# Side-chain replacements in a minibinder against a chemoreceptor zinc-binding protein

The target is a chemoreceptor zinc-binding domain-containing protein from Pseudomonadota.

Target sequence: MKRIDIDSAIRLHTQWRRQFLNAFAGGAYADMPLSEHRGCTLGKMLNDAQGTYVASPEYKELVAIHDRFHALANDIVDLSNNGLGDSADLLLPELNEASHQLVGHLDKLREQR

Starting binder: MKMSRKERREERERKYKEAQVIIPILMIIIAKLKIKISKLEIKKAILEAEGSKKAKREIKKVNRQIRKVERELFKVKMEYYRANAEAMMQ

The predicted pose of the binder on its target:
């Protein structure tokens, strides 16, 4: 069973988000592998830690926020690919809020341990 | 010298708060620029229906105005994307 390396999790999420937003601004959404929510490095870390944290409310909340972040990212890509780029643009503040909540919950998890 | 965990958290919260102020402002500016383009496109469509030699000259002026507003819209959209990205909040 594996514990989550919180500093690495925050760094990798921020890196993934930065790469996504740069691709969005450049119009290259097709280059992002958004078909799997748990395909990112943080998603793999959460999946590997599942046995360690199964009963934890904090872990369940972290997984939910992570899933919501990627669902929003997928919605943005889908809207953009269907010619609804203005609608995709309007979801960016929600994506940013989900990211902020994710990092905040990772910080909280570190403090409780 | 690296930042402490507390300093990193405080910097992240500061950048987030700054973004929460600027993002709605940029959304309003983007909406206003899109309205301006729509008004110019309506003016162009009216001139196209008229079809006169004078109307054709006016269309060229309207097209230049549209391109100018489109360049401004692009710049403001880039600011909007930067405000939503963590790297741009630094």
């Amino acid at each position: 069973m594996k514990r989550i390396d919180i500093d690495s999790a925050i760094r990798l999420h921020t890196q993934w988000r930065r790469q996504f937003l740069n691709a969005f601004a450049g119009g290259a959404y097709a280059d992002m592998p958004l078909s799997e929510h748990r395909g990112c490095t943080l998603g793999k870390m959460l999946n590997d830690a599942q046995g360690t944290y199964v009963a934890s409310p904090e872990y369940k909340e972290l997984v939910a926020i992570h899933d919501r972040f990627h669902a929003l990212a997928n919605d943005i890509v889908d809207l953009s690919n269907n010619g609804l780029g203005d609608s995709a643009d309007l979801l960016l503040p929600e994506l940013n809020e989900a990211s902020h909540q994710l990092v905040g919950h990772l910080d909280k998890l570190r403090e409780q341990r | 010298m690296k930042m402490s965990r507390k300093e990193r958290r405080e910097e992240r919260e500061r950048k987030y708060k700054e973004a929460q102020v600027i993002i709605p402002i940029l959304m309003i500016i983007i909406a206003k620029l899109k309205i301006k383009i729509s008004k110019l496109e309506i003016k162009k469509a009216i001139l196209e229906a008229e079809g006169s030699k004078k109307a054709k000259r006016e269309i060229k002026k309207v097209n230049r105005q549209i391109r100018k507003v489109e360049r401004e819209l692009f710049k403001v959209k880039m600011e909007y994307y930067r405000a939503n990205a963590e790297a741009m909040m630094q």

Nothing here is measured in an experiment: both the structures and the effects on binding are computational predictions.

## 1. K34L

Binder K34, in helix 1, forms a salt bridge with target D86, and this candidate makes it leucine. The predicted interaction with the target suffers.

The variant cannot be placed reliably on the target, so its contacts are unknown. Leucine has no charge to offer an aspartate, which makes the lost ion pair the likely cause. The starting design remains the baseline.

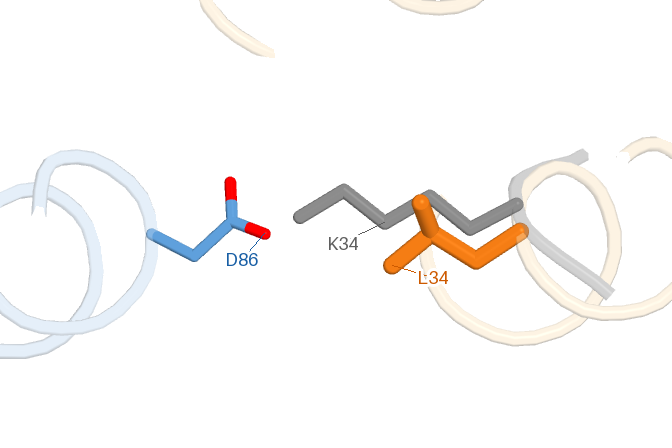
K34L near target D86, overlaid on the earlier pose, with the old side chain in gray, the new one in orange and the target residue in blue. Dashes in these pictures mark polar contacts in a single prediction; the description keeps to bonds found in a majority of the models.

## 2. Y16H

Y16, also in the binder's first helix, rests against target H100. Replacing it with histidine is predicted to yield a looser binder.

No dependable bound arrangement emerges. Histidine is still aromatic, but its ring is smaller and more polar, and it may cover this patch less well. Tyrosine stays.

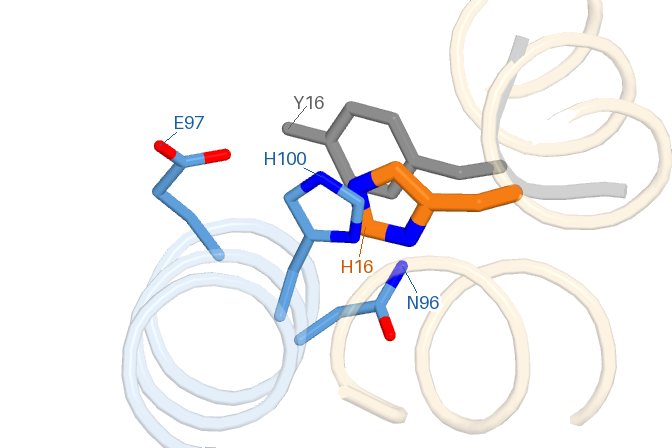
Y16H overlaid on the earlier pose, with target N96, E97 and H100.

## 3. E13H

One helical turn away, binder E13 hydrogen bonds to the same target H100. With histidine in place of the glutamate, the computed call is weaker binding than the baseline.

The complex is again too uncertain to read contacts from. A carboxylate is a good partner for a histidine NH, and an imidazole may not reproduce its reach or geometry. The replacement is dropped.

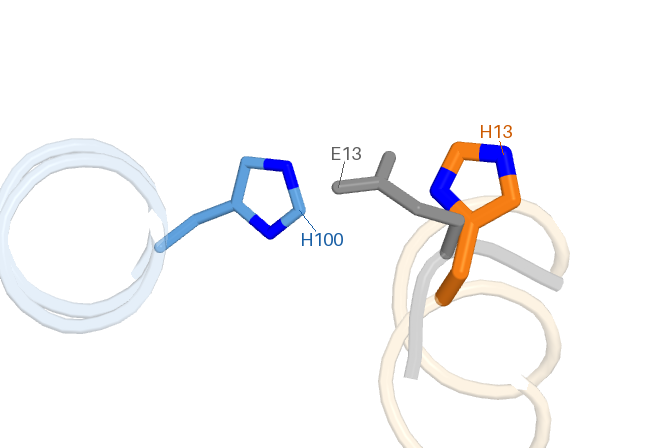
E13H beside target H100.

## 4. M78S

Binder M78, in helix 2, only grazes target A25, and here it becomes serine. The modelled interaction is essentially unaffected.

S78 makes no lasting contact with the target, so the methionine's glancing touch probably contributes little. The baseline keeps M78.

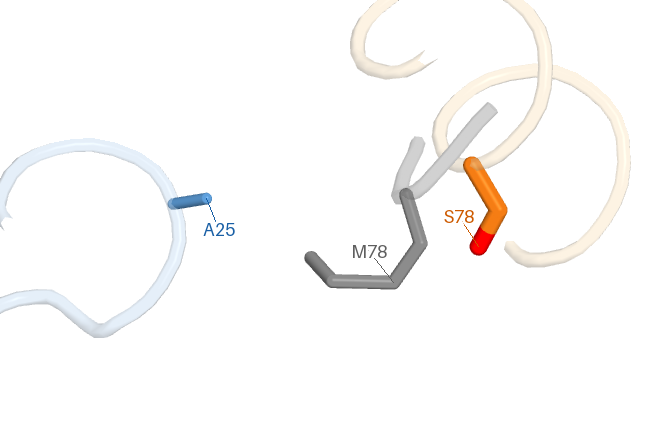
M78S near target A25.

## 5. K56R

K56 sits in binder helix 2 and has no persistent partner on the target. Changing it to arginine yields a binder expected to be about equivalent to the baseline.

The arginine finds no partner either. Exchanging one positive side chain for another away from the interface presumably changes little that the target can sense. It is not carried forward.

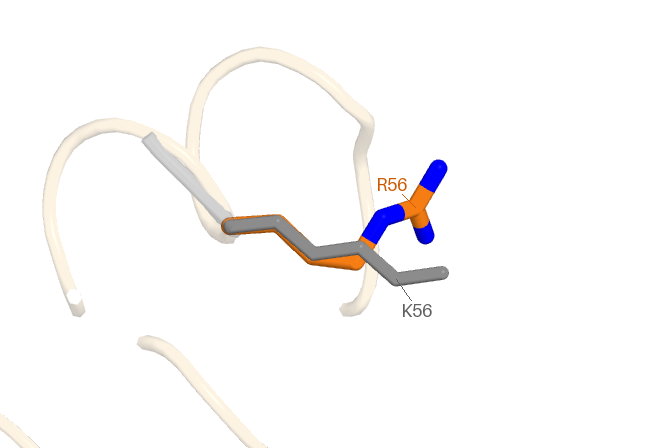
K56R, with the old binder overlaid on the new pose and no target residue near enough to draw.

## 6. Q90N

Q90 ends the binder's C-terminal loop and makes no sustained contact with the target. Shortening it to asparagine improves predicted binding relative to the baseline.

N90 brushes target T14 and R18. Elsewhere, binder M89 now lies against target R18, and binder E13 adds packing against target H100. Because the asparagine's own contacts are so light, the benefit may come from how the tail settles as a whole. Q90N joins the baseline.

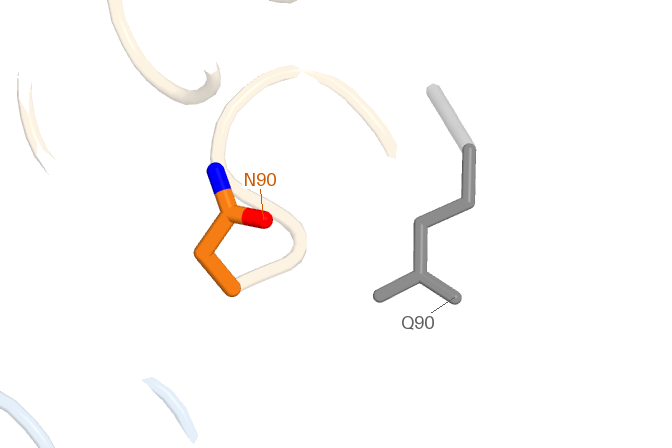
Q90N, with the old binder overlaid on the new pose and no target residue within drawing range.

## 7. R9Y

In helix 1, binder R9 leans on target D107 and forms a salt bridge with target E111. With tyrosine there, the predicted interaction is about the same.

Y9 loses the bridge and only skims D107, while binder M88 gains contact with target S99. Either the bridge is worth little or the new contact offsets its loss, and this candidate cannot separate the two. R9 is retained.

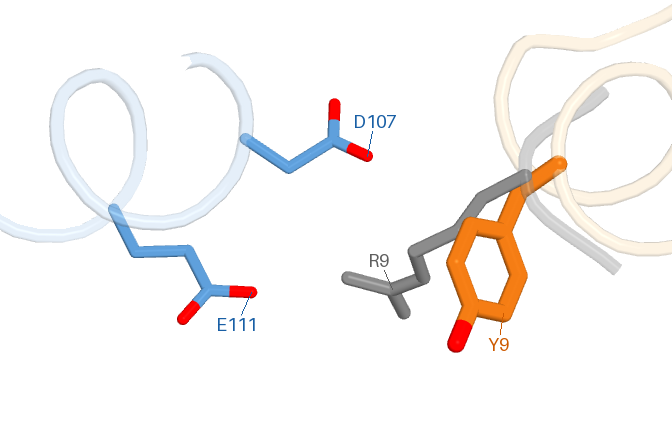
R9Y with target D107 and E111.

## 8. Y16Q

This candidate puts glutamine at binder Y16, whose ring lies against target H100. The replacement is predicted to yield a much looser binder.

There is no trustworthy pose to inspect. Glutamine can hydrogen bond but has no ring, so together with Y16H, this suggests that polar groups cannot stand in for tyrosine's broad, flat surface. The baseline is unchanged.

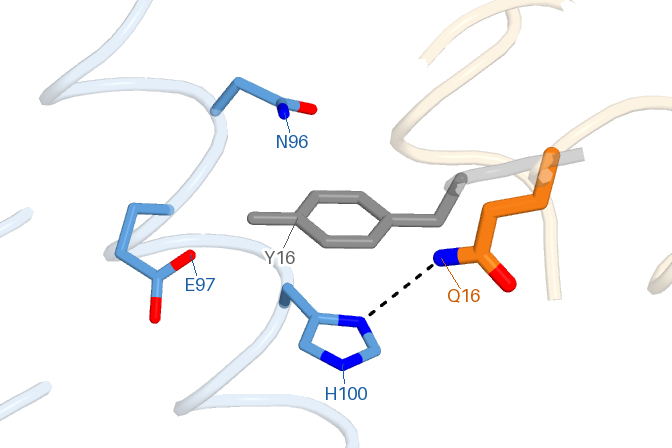
Y16Q with target N96, E97 and H100.

## 9. Y80E

Binder Y80, in helix 2, nestles against target D89, L92 and P93 and hydrogen bonds to the D89 backbone. For glutamate at this position, the computed call is greatly weakened binding.

The variant has no well-defined placement on the target. The likely trouble is both shape and charge: glutamate removes the ring covering leucine and proline, and it brings a negative charge toward target D89. Y80 stays.

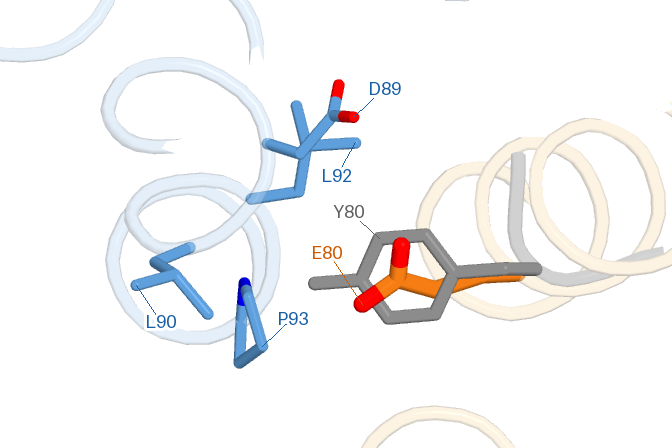
Y80E overlaid on the earlier pose, with target D89, L90, L92 and P93.

## 10. Y81F

The neighbouring binder residue, Y81, contacts target F24, A25, D89 and L92 and hydrogen bonds to D89. Phenylalanine removes only its hydroxyl. The modelled interaction suffers.

F81 still meets F24, A25 and L92 but loses D89 altogether. Binder N84 also loses its hydrogen bond and packing with target N96, and binder E13 its packing with target H100. The hydroxyl appears to hold D89 and may help seat the surrounding interface, so the tyrosine is kept.

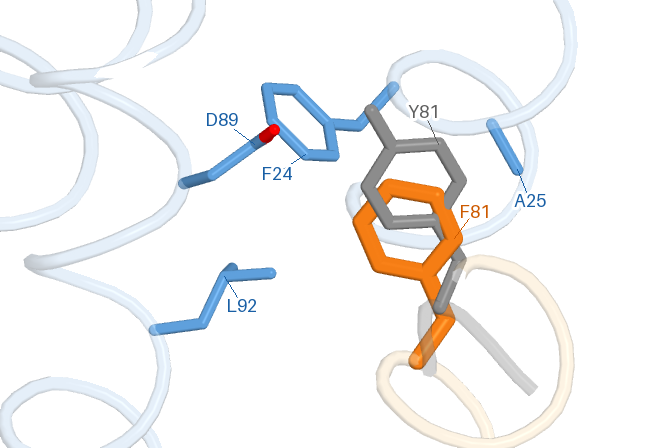
Y81F with target F24, A25, D89 and L92.

## 11. K39I and M89P

Two binder replacements arrive together. K39, in helix 1 and without a regular target contact, becomes isoleucine, while M89, which lies against target R18 from the terminal loop, becomes proline. The pair is predicted to yield a much tighter binder.

I39 remains off the interface, and P89 only brushes target T14 and R18. Elsewhere, binder Y16 gains packing with target E97, and binder M27 with target P93. Less favorably, binder R9 approaches the like charge of target R110, and binder N84 loses packing with target N96.

Proline may restrain the tail, and isoleucine may alter how the binder's helices sit together, but neither is tested alone and neither can take the credit. Both enter the baseline alongside Q90N.

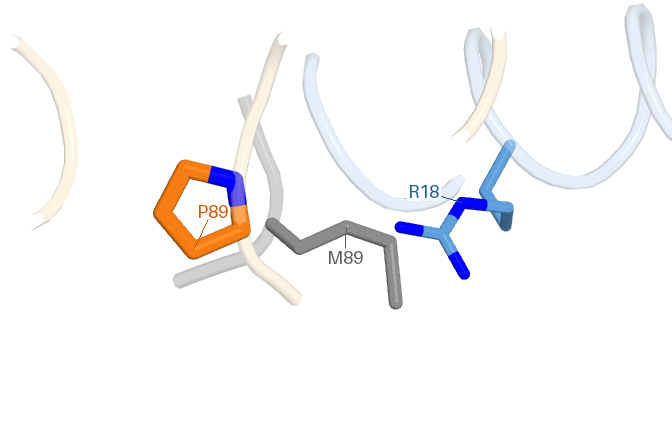
M89P near target R18.

## 12. Y16L

In this baseline, binder Y16 spans target N96, E97 and H100 and hydrogen bonds to E97. Replacing it with leucine sharply weakens predicted binding.

L16 keeps only the H100 contact. Hydrophobicity alone seems insufficient, as the shorter, branched side chain does not extend over N96 and E97. The replacement is discarded.

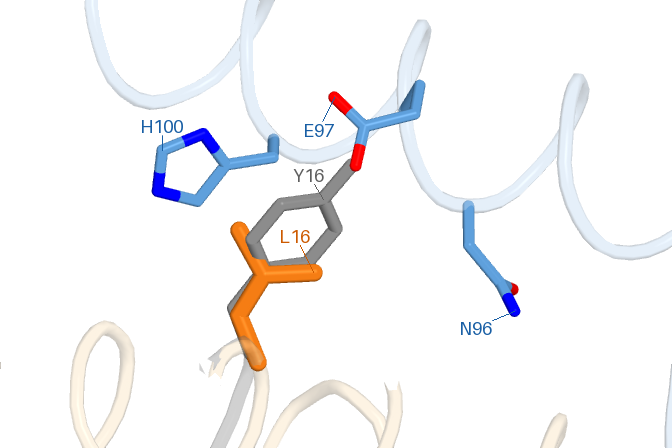
Y16L with target N96, E97 and H100.

## 13. Y16F

Phenylalanine at binder position 16 preserves the ring that covers target N96, E97 and H100, but lacks the hydroxyl that bonds to E97. The computed interaction is essentially unaffected.

F16 maintains that packing without the hydrogen bond, and binder M88 picks up target H100. Set beside histidine, glutamine and leucine, this points to the six-membered aromatic ring as the feature that matters. The same replacement carries a predicted cost at binder Y81, so each tyrosine hydroxyl has to be judged in its own setting. The baseline keeps Y16.

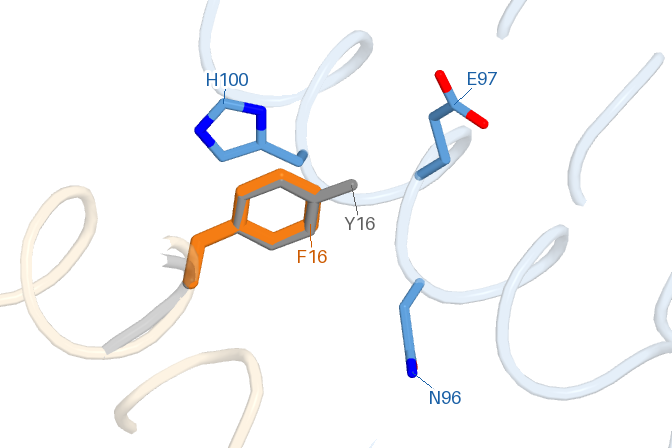
Y16F with target N96, E97 and H100.

## 14. K75E

Binder K75, in helix 2, has no stable contact with the target, and glutamate reverses its charge. The result is a binder predicted to be on a par with the baseline.

E75 does not engage the target either, which probably explains why the reversal is tolerated. Binder M88 again meets target H100 without an evident benefit. K75 remains.

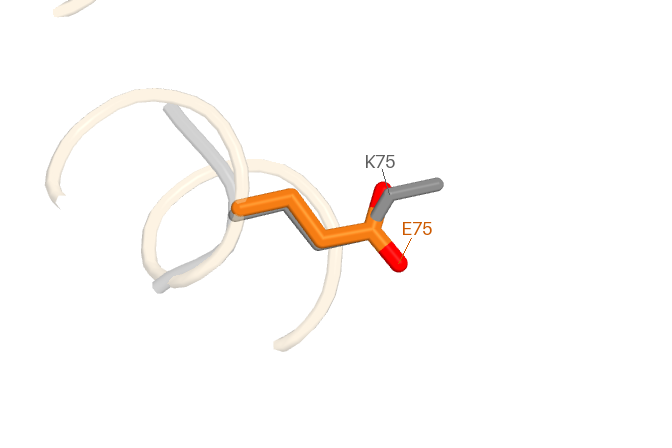
K75E, with no target residue close enough to show.

## 15. A85S

Near the end of helix 2, binder A85 makes a backbone hydrogen bond with target R17. With serine in its place, the computed call is weaker binding.

That bond survives, and binder M88 gains contact with target H100, so the contacts do not explain the decline. Possibly serine's lower helix propensity is a cost, or its hydroxyl is poorly suited to the surface near target L21. Alanine is retained.

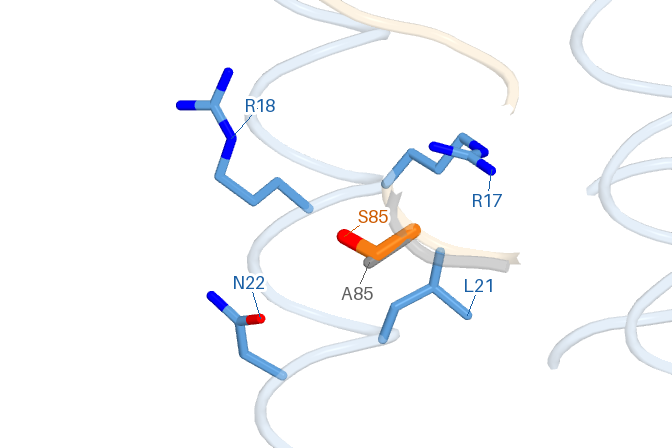
A85S with target R17, R18, L21 and N22.

## 16. A85V

Binder A85, with its backbone hydrogen bond to target R17, now becomes valine. The predicted interaction with the target benefits.

V85 preserves the bond and fits against target R18 and L21. Binder N84 adds a backbone hydrogen bond with target N96 and binder M88 meets target H100, although binder K15 comes near the like-charged target R18. Valine is also a poorer helix former than alanine, so its contrast with serine is more plausibly due to added nonpolar surface. A85V is carried forward.

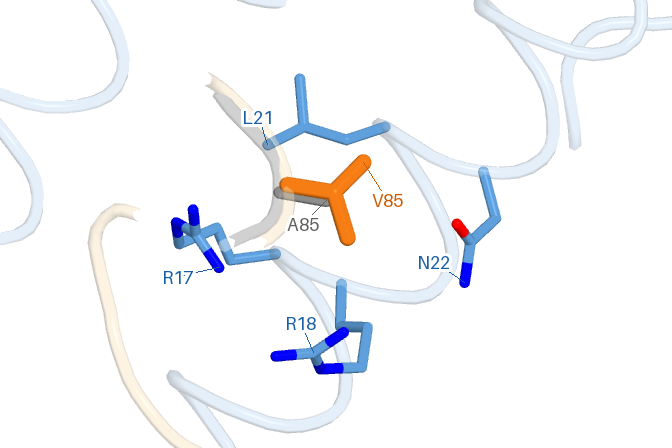
A85V with target R17, R18, L21 and N22.

## The resulting design

The best design overall carries K39I, A85V, M89P and Q90N. It is predicted to bind far better than the starting sequence, and its interface is modelled with confidence.

Final binder: MKMSRKERREERERKYKEAQVIIPILMIIIAKLKIKISILEIKKAILEAEGSKKAKREIKKVNRQIRKVERELFKVKMEYYRANVEAMPN

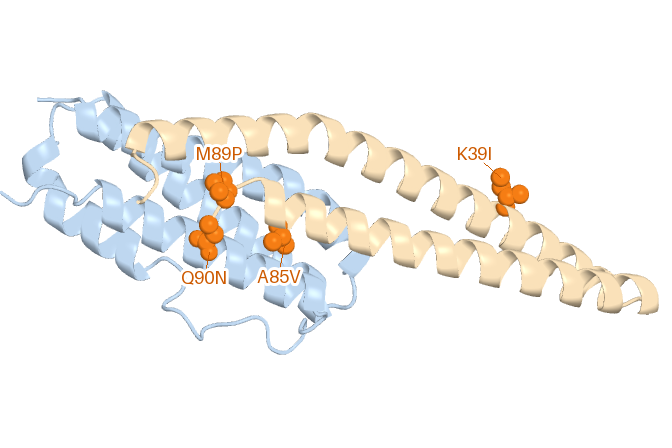
The whole final complex, with the target in pale blue, the binder in pale orange and the side chains that differ from the start as orange spheres.

## What this target wants from a binder

The predictions favor aromatic side chains along the target helix that runs from D89 to H100. Binder position 16 takes tyrosine or phenylalanine over target N96, E97 and H100, whereas histidine, glutamine and leucine all fall short. Binder Y80 covers target L92 and P93, and glutamate there is very costly. Binder position 81 prefers tyrosine to phenylalanine, apparently for its hydrogen bond to target D89.

Around these rings, the predictions favor keeping binder K34 opposite target D86 and binder E13 opposite target H100. Binder R5, R12 and K77 form modelled salt bridges with target D7, D107 and D86, respectively, though their importance is untested.

At binder position 85, a compact nonpolar side chain that reaches target R18 and L21 is favored, and serine is best avoided. Asparagine at position 90 is favored too, as is P89 together with I39. The replacements tried at binder positions 9, 56, 75 and 78 make little predicted difference, so those look like safer places to vary than the aromatic rings and their polar supports.